Reading a nanobody interface against an AsnC family protein, one mutant at a time

Our target today is an AsnC family protein from Palleronia, and the sequence shown may be just one domain of it: MMNCVFIHLRCRPGSTYRVADALALKELHSELYSTSGDWDLLMKVYIPEGQDVGRFINDNFLDIEDIERSLTTLTFKAF
Our binder is a nanobody, a single antibody domain, and this is where it begins: QVQLQESGGGLVQAGGSLRLSCAASGRTDSIRASGWFRQAPGTEREFVAAISWRYGTTYYADSVKGRFTISIDKAKNTVYLQMNSLKPEDTAVYYCAALTYDSGGKPKKYWGQGTQVTVSS

Backbone model:
């Protein structure tokens, strides 16, 4: 069973598309969008049930230095 | 279509160096990024390094940062991984990957066949 989470990413200015490419190369997401406002990217990720969401984020985002901030929104039920 | 061929793997003593190559052919003008991944027996394939073809920006896994260098020679459509200060825990099959996007903007990833790197103590 997979849990769905949404992750907002703030990228270093000018880096958004190359961050998007790095994320795609890692196959981290089911969907990825550029967005307006305070965040640069929004990604939809499925994480195996029982896996530590915080560890997943640290293990996959620490090596993409152009990611300055992230915000993870957990979900509980899909309609 | 993109085809990838790795080379340069082998046996090396701890502390030694190797350089892996990943030659790309086919629609190489469509490649946005390339990367190296590795897989040791009994583990999941893990990210090692990535490089942007257009911008040259690089990213490294923490475990290899400072020891490995990814680079590109666009004239040869070849991506390199210079591996210095090798440790036994670097032993793995190393895979090259290339990222493109199809006409609908969907990412497509291509893999090479892998090259074995063995680091003996």
């Amino acid at each position: 069973m997979m849990n769905c989470v949404f992750i907002h990413l703030r990228c270093r200015p000018g880096s958004t598309y190359r961050v998007a490419d790095a994320l795609a190369l890692k196959e981290l997401h089911s969907e990825l969008y550029s967005t307006s406002g305070d965040w640069d990217l929004l990604m939809k990720v499925y994480i195996p049930e029982g896996q530590d969401v915080g560890r997943f984020i640290n293990d996959n985002f620490l090596d993409i230095e152009d990611i300055e901030r992230s915000l993870t929104t957990l979900t509980f039920k899909a309609f | 279509q993109v085809q990838l061929q790795e080379s340069g793997g082998g046996l090396v003593q701890a502390g030694g160096s190797l350089r892996l190559s990943c030659a790309a052919s086919g629609r190489t003008d469509s490649i946005r990024a390339s990367g190296w991944f590795r897989q040791a027996p009994g583990t999941e394939r893990e990210f090692v390094a990535a490089i942007s073809w257009r911008y040259g920006t690089t990213y490294y896994a923490d475990s290899v940062k400072g020891r490995f260098t990814i680079s590109i020679d666009k004239a040869k459509n070849t991506v390199y991984l210079q591996m210095n200060s090798l440790k036994p825990e670097d032993t793995a099959v190393y895979y090259c990957a290339a990222l493109t996007y199809d006409s609908g903007g969907k990412p497509k990833k291509y893999w090479g066949q892998g090259t074995q790197v063995t680091v003996s103590s």

Residues are counted sequentially along each chain as shown. Nobody has tested any of this at the bench: the structures and the effects on binding are all model predictions. A mutant replaces the template only when it is predicted to bind better; otherwise the template stays.

The modelled site is a helix on the target, with loops beside it. The helix offers Arg18 and Asp21, which are charged, and Ala22, Ala24 and Leu25, which are greasy. Lys26 and Glu27 follow, and a second loop brings Asp63, Ile64, Glu65 and Asp66.

On the binder, Arg32 in CDR1 forms a salt bridge with target Asp21. In CDR2, Tyr55 and Thr57 lie against target Arg18, and Thr57 also hydrogen-bonds to it. Tyr59 covers target Ala22 and Ile64 and hydrogen-bonds to Asp66. In CDR3, Leu99 touches target Asp21 and Ala24, Tyr101 hydrogen-bonds to Asp21, and Lys109 pairs with Glu27. The framework adds Phe37 on target Leu25, Phe47 on Lys26 and Asp63, and Lys65 in a salt bridge with Glu65.

We start with the mutant Ser34Val + Ser52Ile, in CDR1 and CDR2. Predicted annotation for Ser34Val + Ser52Ile: affinity-enhancing. Ser52 has no steady contact with the target, whereas Ile52 lies against target Arg18. Position 34 only grazes target Leu25, before and after. The likely reason is the larger side chain at 52, though the two mutations are not separated. Both are carried forward into the template.

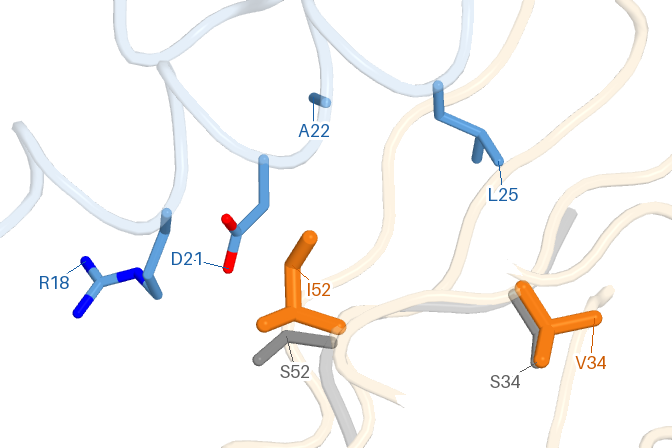
Close-up of Ser34Val and Ser52Ile, with the old side chains in gray, the new ones in orange and target residues Arg18, Asp21, Ala22 and Leu25 in blue. Each close-up shows one of several predicted models, with close polar atoms joined by dashes; some don't hold up in repeat predictions, and the text doesn't count them.

Next comes Tyr59Asp + Leu99Asp, one mutation in CDR2 and one in CDR3. Scoring Tyr59Asp + Leu99Asp suggests far poorer binding to the target. In the template, Tyr59 covers target Ala22 and Ile64 and hydrogen-bonds to Asp66, while Leu99 rests on Asp21 and Ala24. The model cannot place the mutant reliably, so its new contacts are unknown. A plausible reason is charge: both mutations bring a negative group to a patch that already holds target acids.

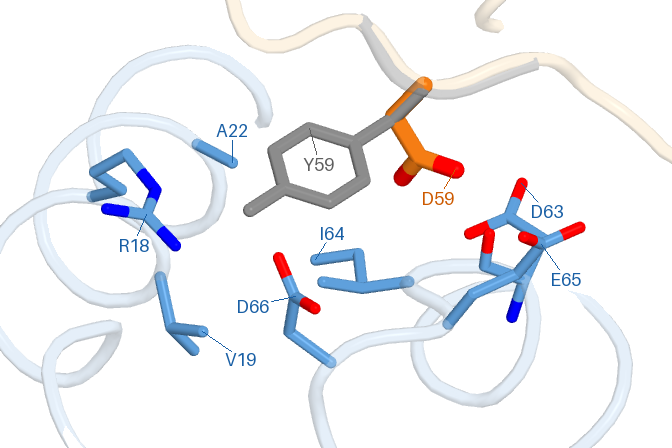
Close-up of Tyr59Asp laid onto the earlier design's pose, with target residues Arg18, Ala22, Asp63, Ile64 and Asp66.

The next mutant is Gly35Leu + Ala50Ile, in CDR1 and CDR2. Relative to the template, Gly35Leu + Ala50Ile is predicted to weaken the association with the target severely. Gly35 and Ala50 are both small, and both only brush target Leu25. The model offers no trustworthy placement for the larger pair. Added bulk where there is little room may be the trouble, but we can't say at which position.

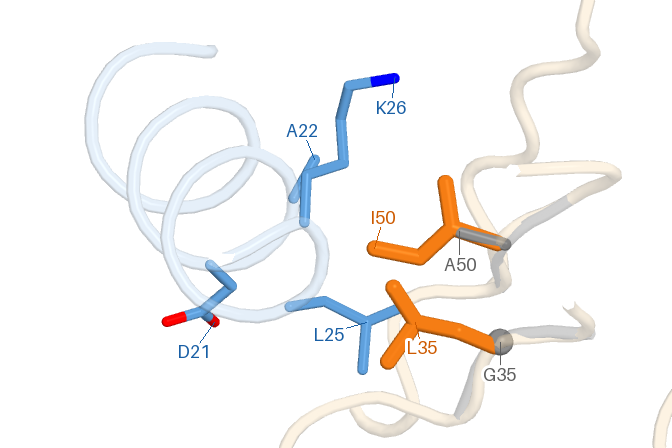
Close-up of Gly35Leu and Ala50Ile laid onto the earlier design's pose, with target residues Asp21, Ala22, Leu25 and Lys26.

Now a triple, Ser30Glu + Gly104Arg + Lys109Arg, in CDR1 and CDR3. With Ser30Glu + Gly104Arg + Lys109Arg, the binder is expected to hold the target about as tightly as before. Positions 30 and 104 have no steady target contact in either version. Lys109 uses its side chain to hydrogen-bond to the backbone of target Leu25 and forms a salt bridge with Glu27, and Arg109 does both as well. The shared positive charge probably explains that. Phe47 loses its contact with target Lys26, at no clear predicted cost. The template stays.

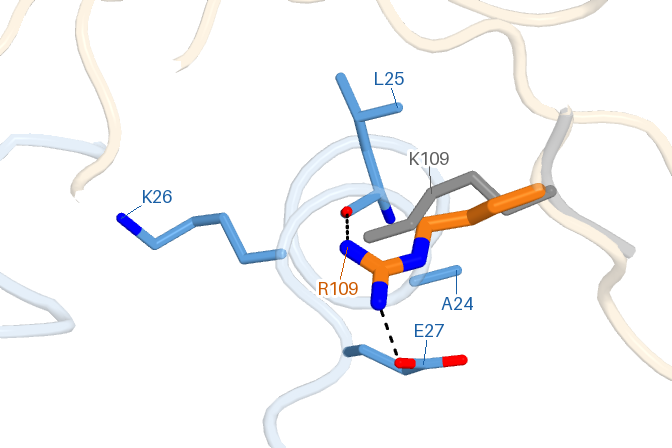
Close-up of Lys109Arg, with target residues Ala24, Leu25, Lys26 and Glu27.

Arg32Lys + Tyr59Glu + Tyr101Phe touches all three loops. Following Arg32Lys + Tyr59Glu + Tyr101Phe, predicted binding to the target is greatly reduced. The template has Arg32 paired with target Asp21, Tyr101 hydrogen-bonded to the same residue, and Tyr59 on Ala22, Ile64 and Asp66. None of the replacements gets a dependable position. Glu59 would put a negative charge near target Asp66, a likely problem, but the three mutations can't be told apart.

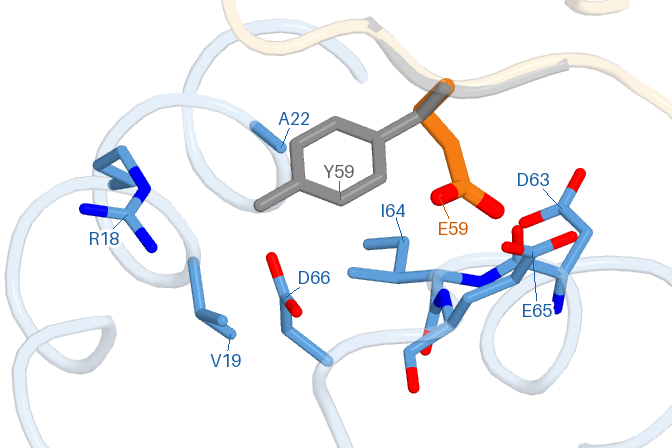
Close-up of Tyr59Glu laid onto the earlier design's pose, with target residues Arg18, Ala22, Asp63, Ile64 and Asp66.

We move to CDR3 with Leu99Thr + Tyr101Phe. Predicted annotation for Leu99Thr + Tyr101Phe: affinity-reducing. This time the model does show the mutant in place. Thr99 touches target Ala24 and Leu25 but no longer Asp21, and Phe101 has no hydroxyl with which to keep the hydrogen bond to Asp21. Ala33 gains contacts with Asp21 and Leu25, and Ile52 gains one with Asp21. Against that, Tyr55 comes off target Arg18 and Thr57 loses its hydrogen bond there. The smaller, more polar Thr may be part of the cost.

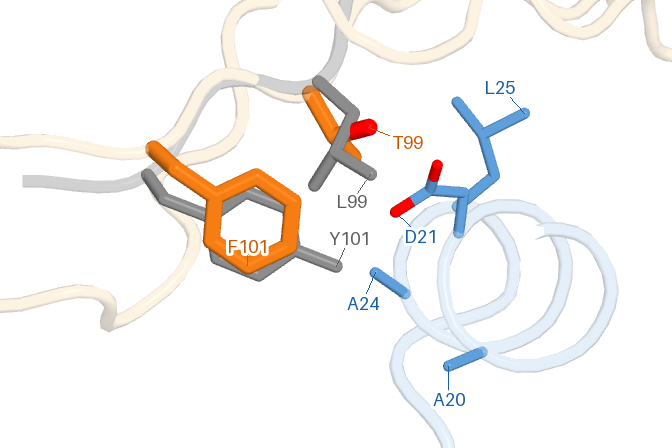
Close-up of Leu99Thr and Tyr101Phe, with target residues Ala20, Asp21, Ala24 and Leu25.

Gly35Ser + Leu99Met + Tyr101Leu returns to position 35 and to the same stretch of CDR3. Scoring Gly35Ser + Leu99Met + Tyr101Leu suggests much poorer binding to the target. In the template, Gly35 grazes target Leu25, Leu99 sits on Asp21 and Ala24, and Tyr101 hydrogen-bonds to Asp21. The mutant's own contacts are too uncertain to read. Leu101 can't make a side-chain hydrogen bond, which may contribute, yet Met99 is still greasy, so polarity alone does not account for the whole mutant.

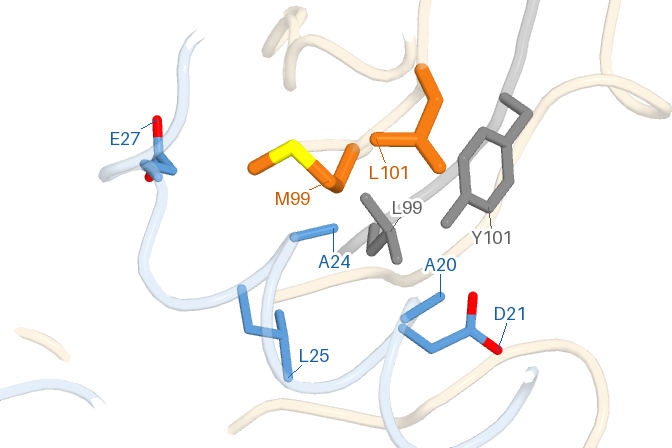
Close-up of Leu99Met and Tyr101Leu, with target residues Asp21, Ala24, Leu25 and Glu27.

The next triple is Val34Ile + Thr57Asp + Lys109Ala, one mutation per loop. Relative to the template, Val34Ile + Thr57Asp + Lys109Ala is predicted to associate with the target far more weakly. Lys109 normally reaches the backbone of target Leu25 and pairs with Glu27; Ala has neither the charge nor the length for that, a likely part of the loss. Asp57 might have been expected to suit target Arg18, but no reliable arrangement emerges to show whether it does. Val34 was only grazing Leu25.

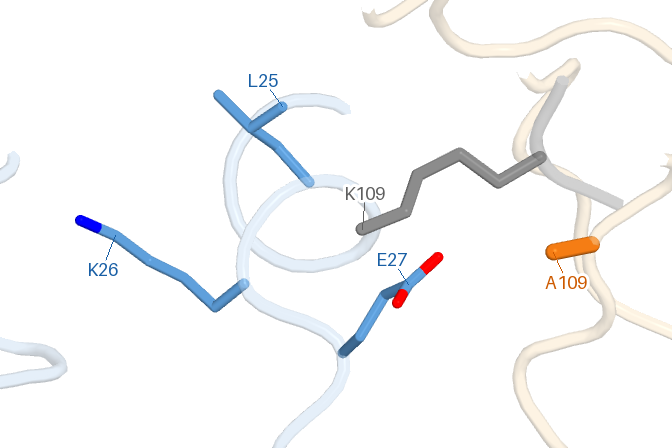
Close-up of Lys109Ala, with target residues Leu25, Lys26 and Glu27.

Ala33Phe + Tyr59Phe puts an aromatic ring at both positions. With Ala33Phe + Tyr59Phe, the binder is predicted to hold the target much less tightly. Ala33 is a small CDR1 residue grazing target Asp21 and Leu25. Phe59 keeps the ring of Tyr59 but lacks the hydroxyl, so it cannot repeat the hydrogen bond to target Asp66. That loss and the bulk at 33 are both candidates, and with the pose unresolved we can't choose between them.

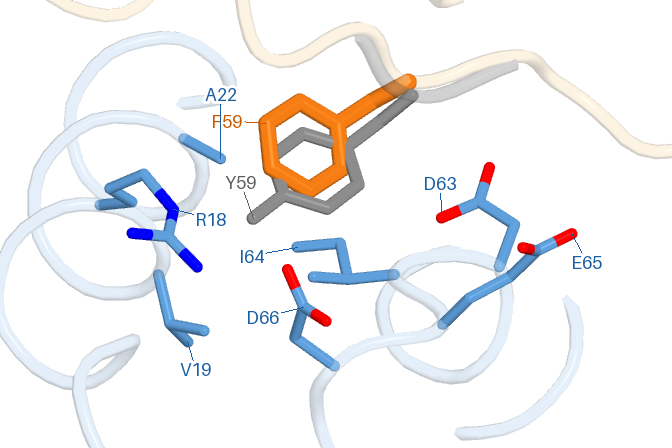
Close-up of Tyr59Phe laid onto the earlier design's pose, with target residues Arg18, Ala22, Asp63, Ile64 and Asp66.

Tyr55Thr + Ala98Gly + Tyr101Phe spans CDR2 and CDR3. Following Tyr55Thr + Ala98Gly + Tyr101Phe, binding to the target is predicted to be reduced. Thr55 hardly reaches target Arg18, where Tyr55 had good contact, and Thr57 loses its hydrogen bond to that same arginine. Phe101 gives up the hydrogen bond to Asp21, and Gly98 drops a slight touch on Leu25. The simplest reading is that smaller or less polar side chains leave the helix less well held, with no single mutation to blame.

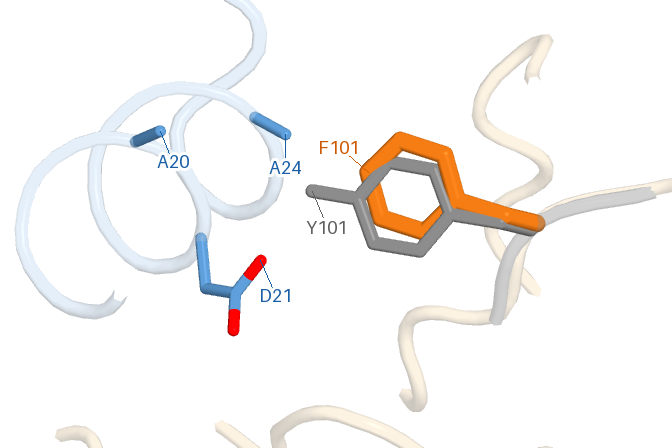
Close-up of Tyr101Phe, with target residues Ala20, Asp21 and Ala24.

Ile52Leu + Tyr59His stays within CDR2. Predicted annotation for Ile52Leu + Tyr59His: affinity-reducing. Leu52 still lies on target Arg18, as Ile52 did. His59 still covers Ala22 and Ile64, but its side chain now hydrogen-bonds to the backbone of target Asp63 instead of to Asp66. Around them, Phe47 comes away from Asp63, and Thr57 loses Arg18 altogether. His is smaller than Tyr and may fill this spot less well, though Leu52 changes alongside it.

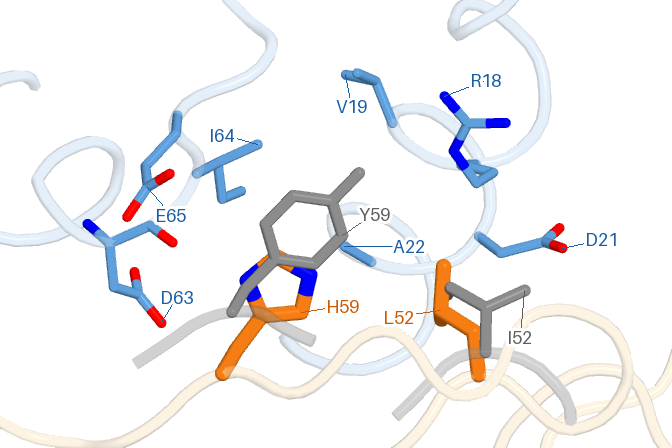
Close-up of Ile52Leu and Tyr59His, with target residues Arg18, Ala22, Asp63 and Ile64.

Gly35Val + Pro107Met + Lys109Asn combines CDR1 with the far end of CDR3. Scoring Gly35Val + Pro107Met + Lys109Asn suggests far poorer binding to the target. Gly35 and Pro107 make only slight contact, with target Leu25 and Ala24 respectively. Lys109 does much more, through Leu25 and Glu27. Asn109 is neutral and can't form the salt bridge with Glu27, a probable part of the loss. The mutant has no settled pose, so the share due to Val35 or Met107 stays open.

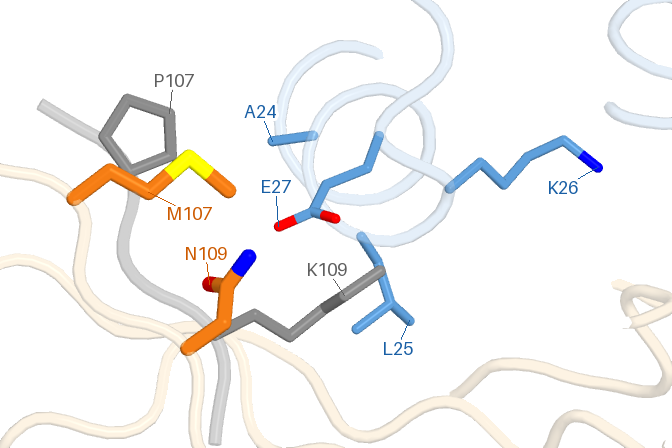
Close-up of Pro107Met and Lys109Asn laid onto the earlier design's pose, with target residues Ala24, Leu25, Lys26 and Glu27.

Arg32Ser + Thr57Tyr + Ala98Met changes one residue in each loop. Relative to the template, Arg32Ser + Thr57Tyr + Ala98Met is not expected to alter the association with the target noticeably. Ser32 swaps the salt bridge with target Asp21 for a hydrogen bond. Tyr57 keeps both the contact and the hydrogen bond with Arg18, and Met98 still just grazes Leu25. Tyr55 leaves Arg18, while Tyr59 gains a hydrogen bond to it, and Ala33 and Leu99 both reach Leu25. Gains and losses may simply balance. The template is unchanged.

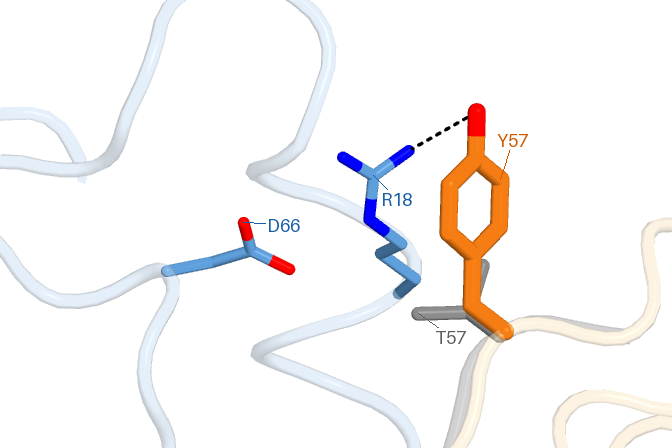
Close-up of Thr57Tyr, with target residues Arg18 and Asp66.

Ala50Tyr + Lys109His is next, in CDR2 and CDR3. With Ala50Tyr + Lys109His, the binder is predicted to hold the target far less tightly. Ala50 is a small residue just touching target Leu25, and Tyr is much larger. His109 is shorter than Lys and is often uncharged, so it is a weaker partner for target Glu27. Either could matter; the prediction gives no clear pose that would decide it.

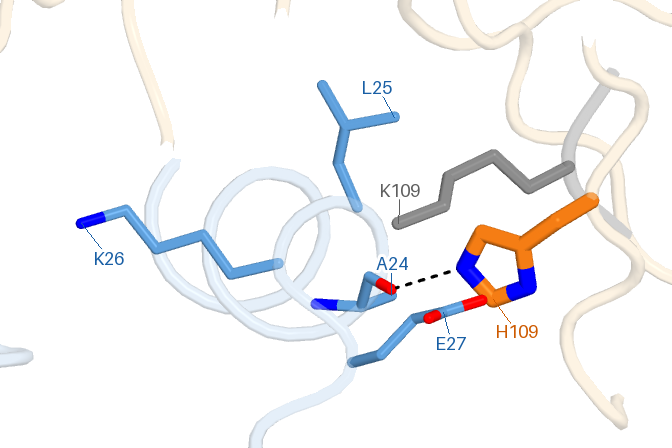
Close-up of Lys109His, with target residues Ala24, Leu25, Lys26 and Glu27.

Thr57Glu + Tyr59Arg places two charges in CDR2. Following Thr57Glu + Tyr59Arg, predicted binding to the target is sharply reduced. On paper, Glu57 could pair with target Arg18, and Arg59 could pair with Asp66. The prediction does not bear that hope out, and without a confident pose the contacts can't tell us why. What is certainly gone is the aromatic ring that Tyr59 lays over target Ala22 and Ile64.

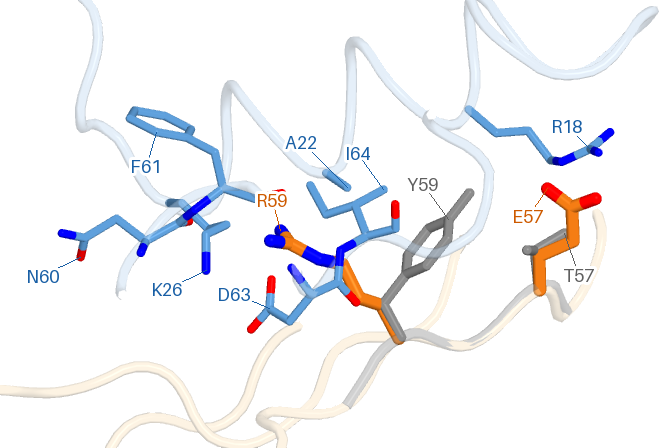
Close-up of Thr57Glu and Tyr59Arg laid onto the earlier design's pose, with target residues Arg18, Ala22, Asp63 and Ile64.

Gly35Arg + Tyr55Trp pairs CDR1 with CDR2. Predicted annotation for Gly35Arg + Tyr55Trp: strongly affinity-reducing. Trp55 is aromatic like Tyr55, so it might have kept the contact with target Arg18. Arg35 puts a long, charged chain where Gly merely brushed greasy Leu25, and that is the likelier source of trouble. The placement is too doubtful to confirm it.

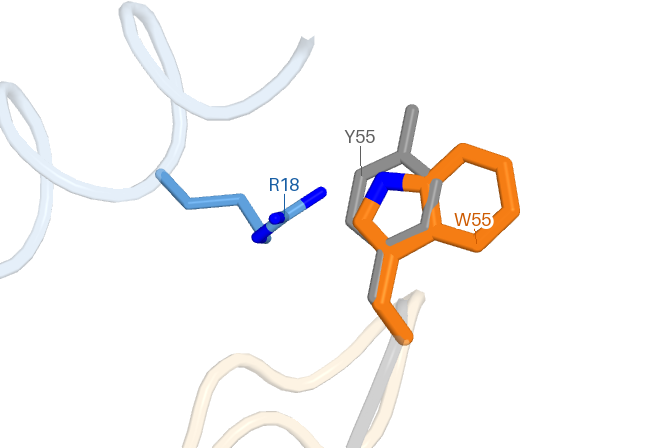
Close-up of Tyr55Trp laid onto the earlier design's pose, with target residue Arg18.

Asp29Ser + Tyr55Glu + Tyr101Asn again covers all three loops. Scoring Asp29Ser + Tyr55Glu + Tyr101Asn suggests better binding to the target. Glu55 forms a salt bridge with target Arg18 where Tyr55 only lay against it, and this match of opposite charges is the likely gain. Asn101 loses the hydrogen bond to Asp21 and has no steady contact, and position 29 has none in either version. Thr57 gives up its hydrogen bond to Arg18, while Ala33 and Leu99 both settle on Leu25. The mutations aren't separated, and all three join Val34 and Ile52 in the template.

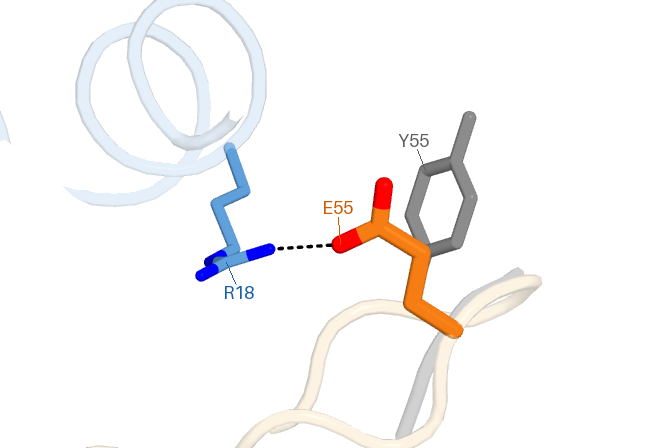
Close-up of Tyr55Glu, with target residue Arg18.

On this template we try Ala33Gly + Lys106Ser, in CDR1 and CDR3. Relative to the template, Ala33Gly + Lys106Ser is predicted to weaken the association with the target greatly. Ala33 sits on target Leu25, and Gly33, with no side chain, only skims it. Lys106 brushed target Ser30, and Ser106 has no steady contact. These are small losses for so large a predicted drop, so the contacts don't fully explain it.

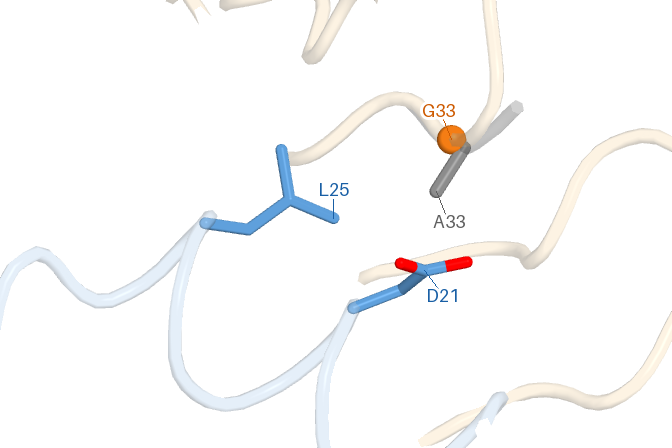
Close-up of Ala33Gly, with target residues Asp21 and Leu25.

So the best design is the template we now hold, the starting nanobody plus Asp29Ser, Ser34Val, Ser52Ile, Tyr55Glu and Tyr101Asn. It is predicted to bind far better than the start, with moderate confidence in its modelled interface: QVQLQESGGGLVQAGGSLRLSCAASGRTSSIRAVGWFRQAPGTEREFVAAIIWREGTTYYADSVKGRFTISIDKAKNTVYLQMNSLKPEDTAVYYCAALTNDSGGKPKKYWGQGTQVTVSS

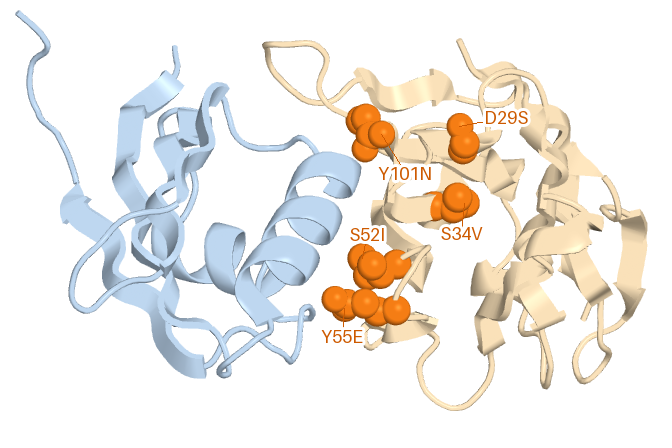
The whole final complex, with the target in pale blue, the binder in pale orange and the side chains that differ from the start as orange spheres.

What, then, does this target want from a binder? These are the features the predictions favor, and most come from mutations made together. Near target Arg18, they favor an acid at position 55, with greasy Ile52 beside it. Thr57 can become Tyr without clear cost, but both mutants with an acid there fare badly, each alongside another risky mutation. An acid near Arg18 is therefore not a general recipe.

At position 59, keep Tyr: its ring covers target Ala22 and Ile64, and its hydroxyl can serve Asp66. Asp, Glu, Phe, His and Arg all appear in weaker mutants, though never alone. At 109, keep a long positive side chain for Glu27 and the backbone of Leu25. Arg is tolerated there, while Ala, Asn and His come with large predicted losses.

Around target Leu25, stay small at 33, 35 and 50. Every replacement tried at these positions belongs to a much weaker mutant, including Gly at 33, so Ala looks about right there. Leu99 is best left alone, since Asp, Thr and Met all accompany losses.

Facing target Asp21, Arg32 offers a salt bridge, but Ser appears in a mutant that holds level, so the charge may not be essential. Tyr101 is subtler still: Phe and Leu accompany losses, yet Asn sits in the best design without touching the target. Its hydrogen bond to Asp21 seems dispensable, at least in that company. Phe37, Phe47 and Lys65 also make modelled contacts, but no mutation tests them, so how much they matter remains an open question.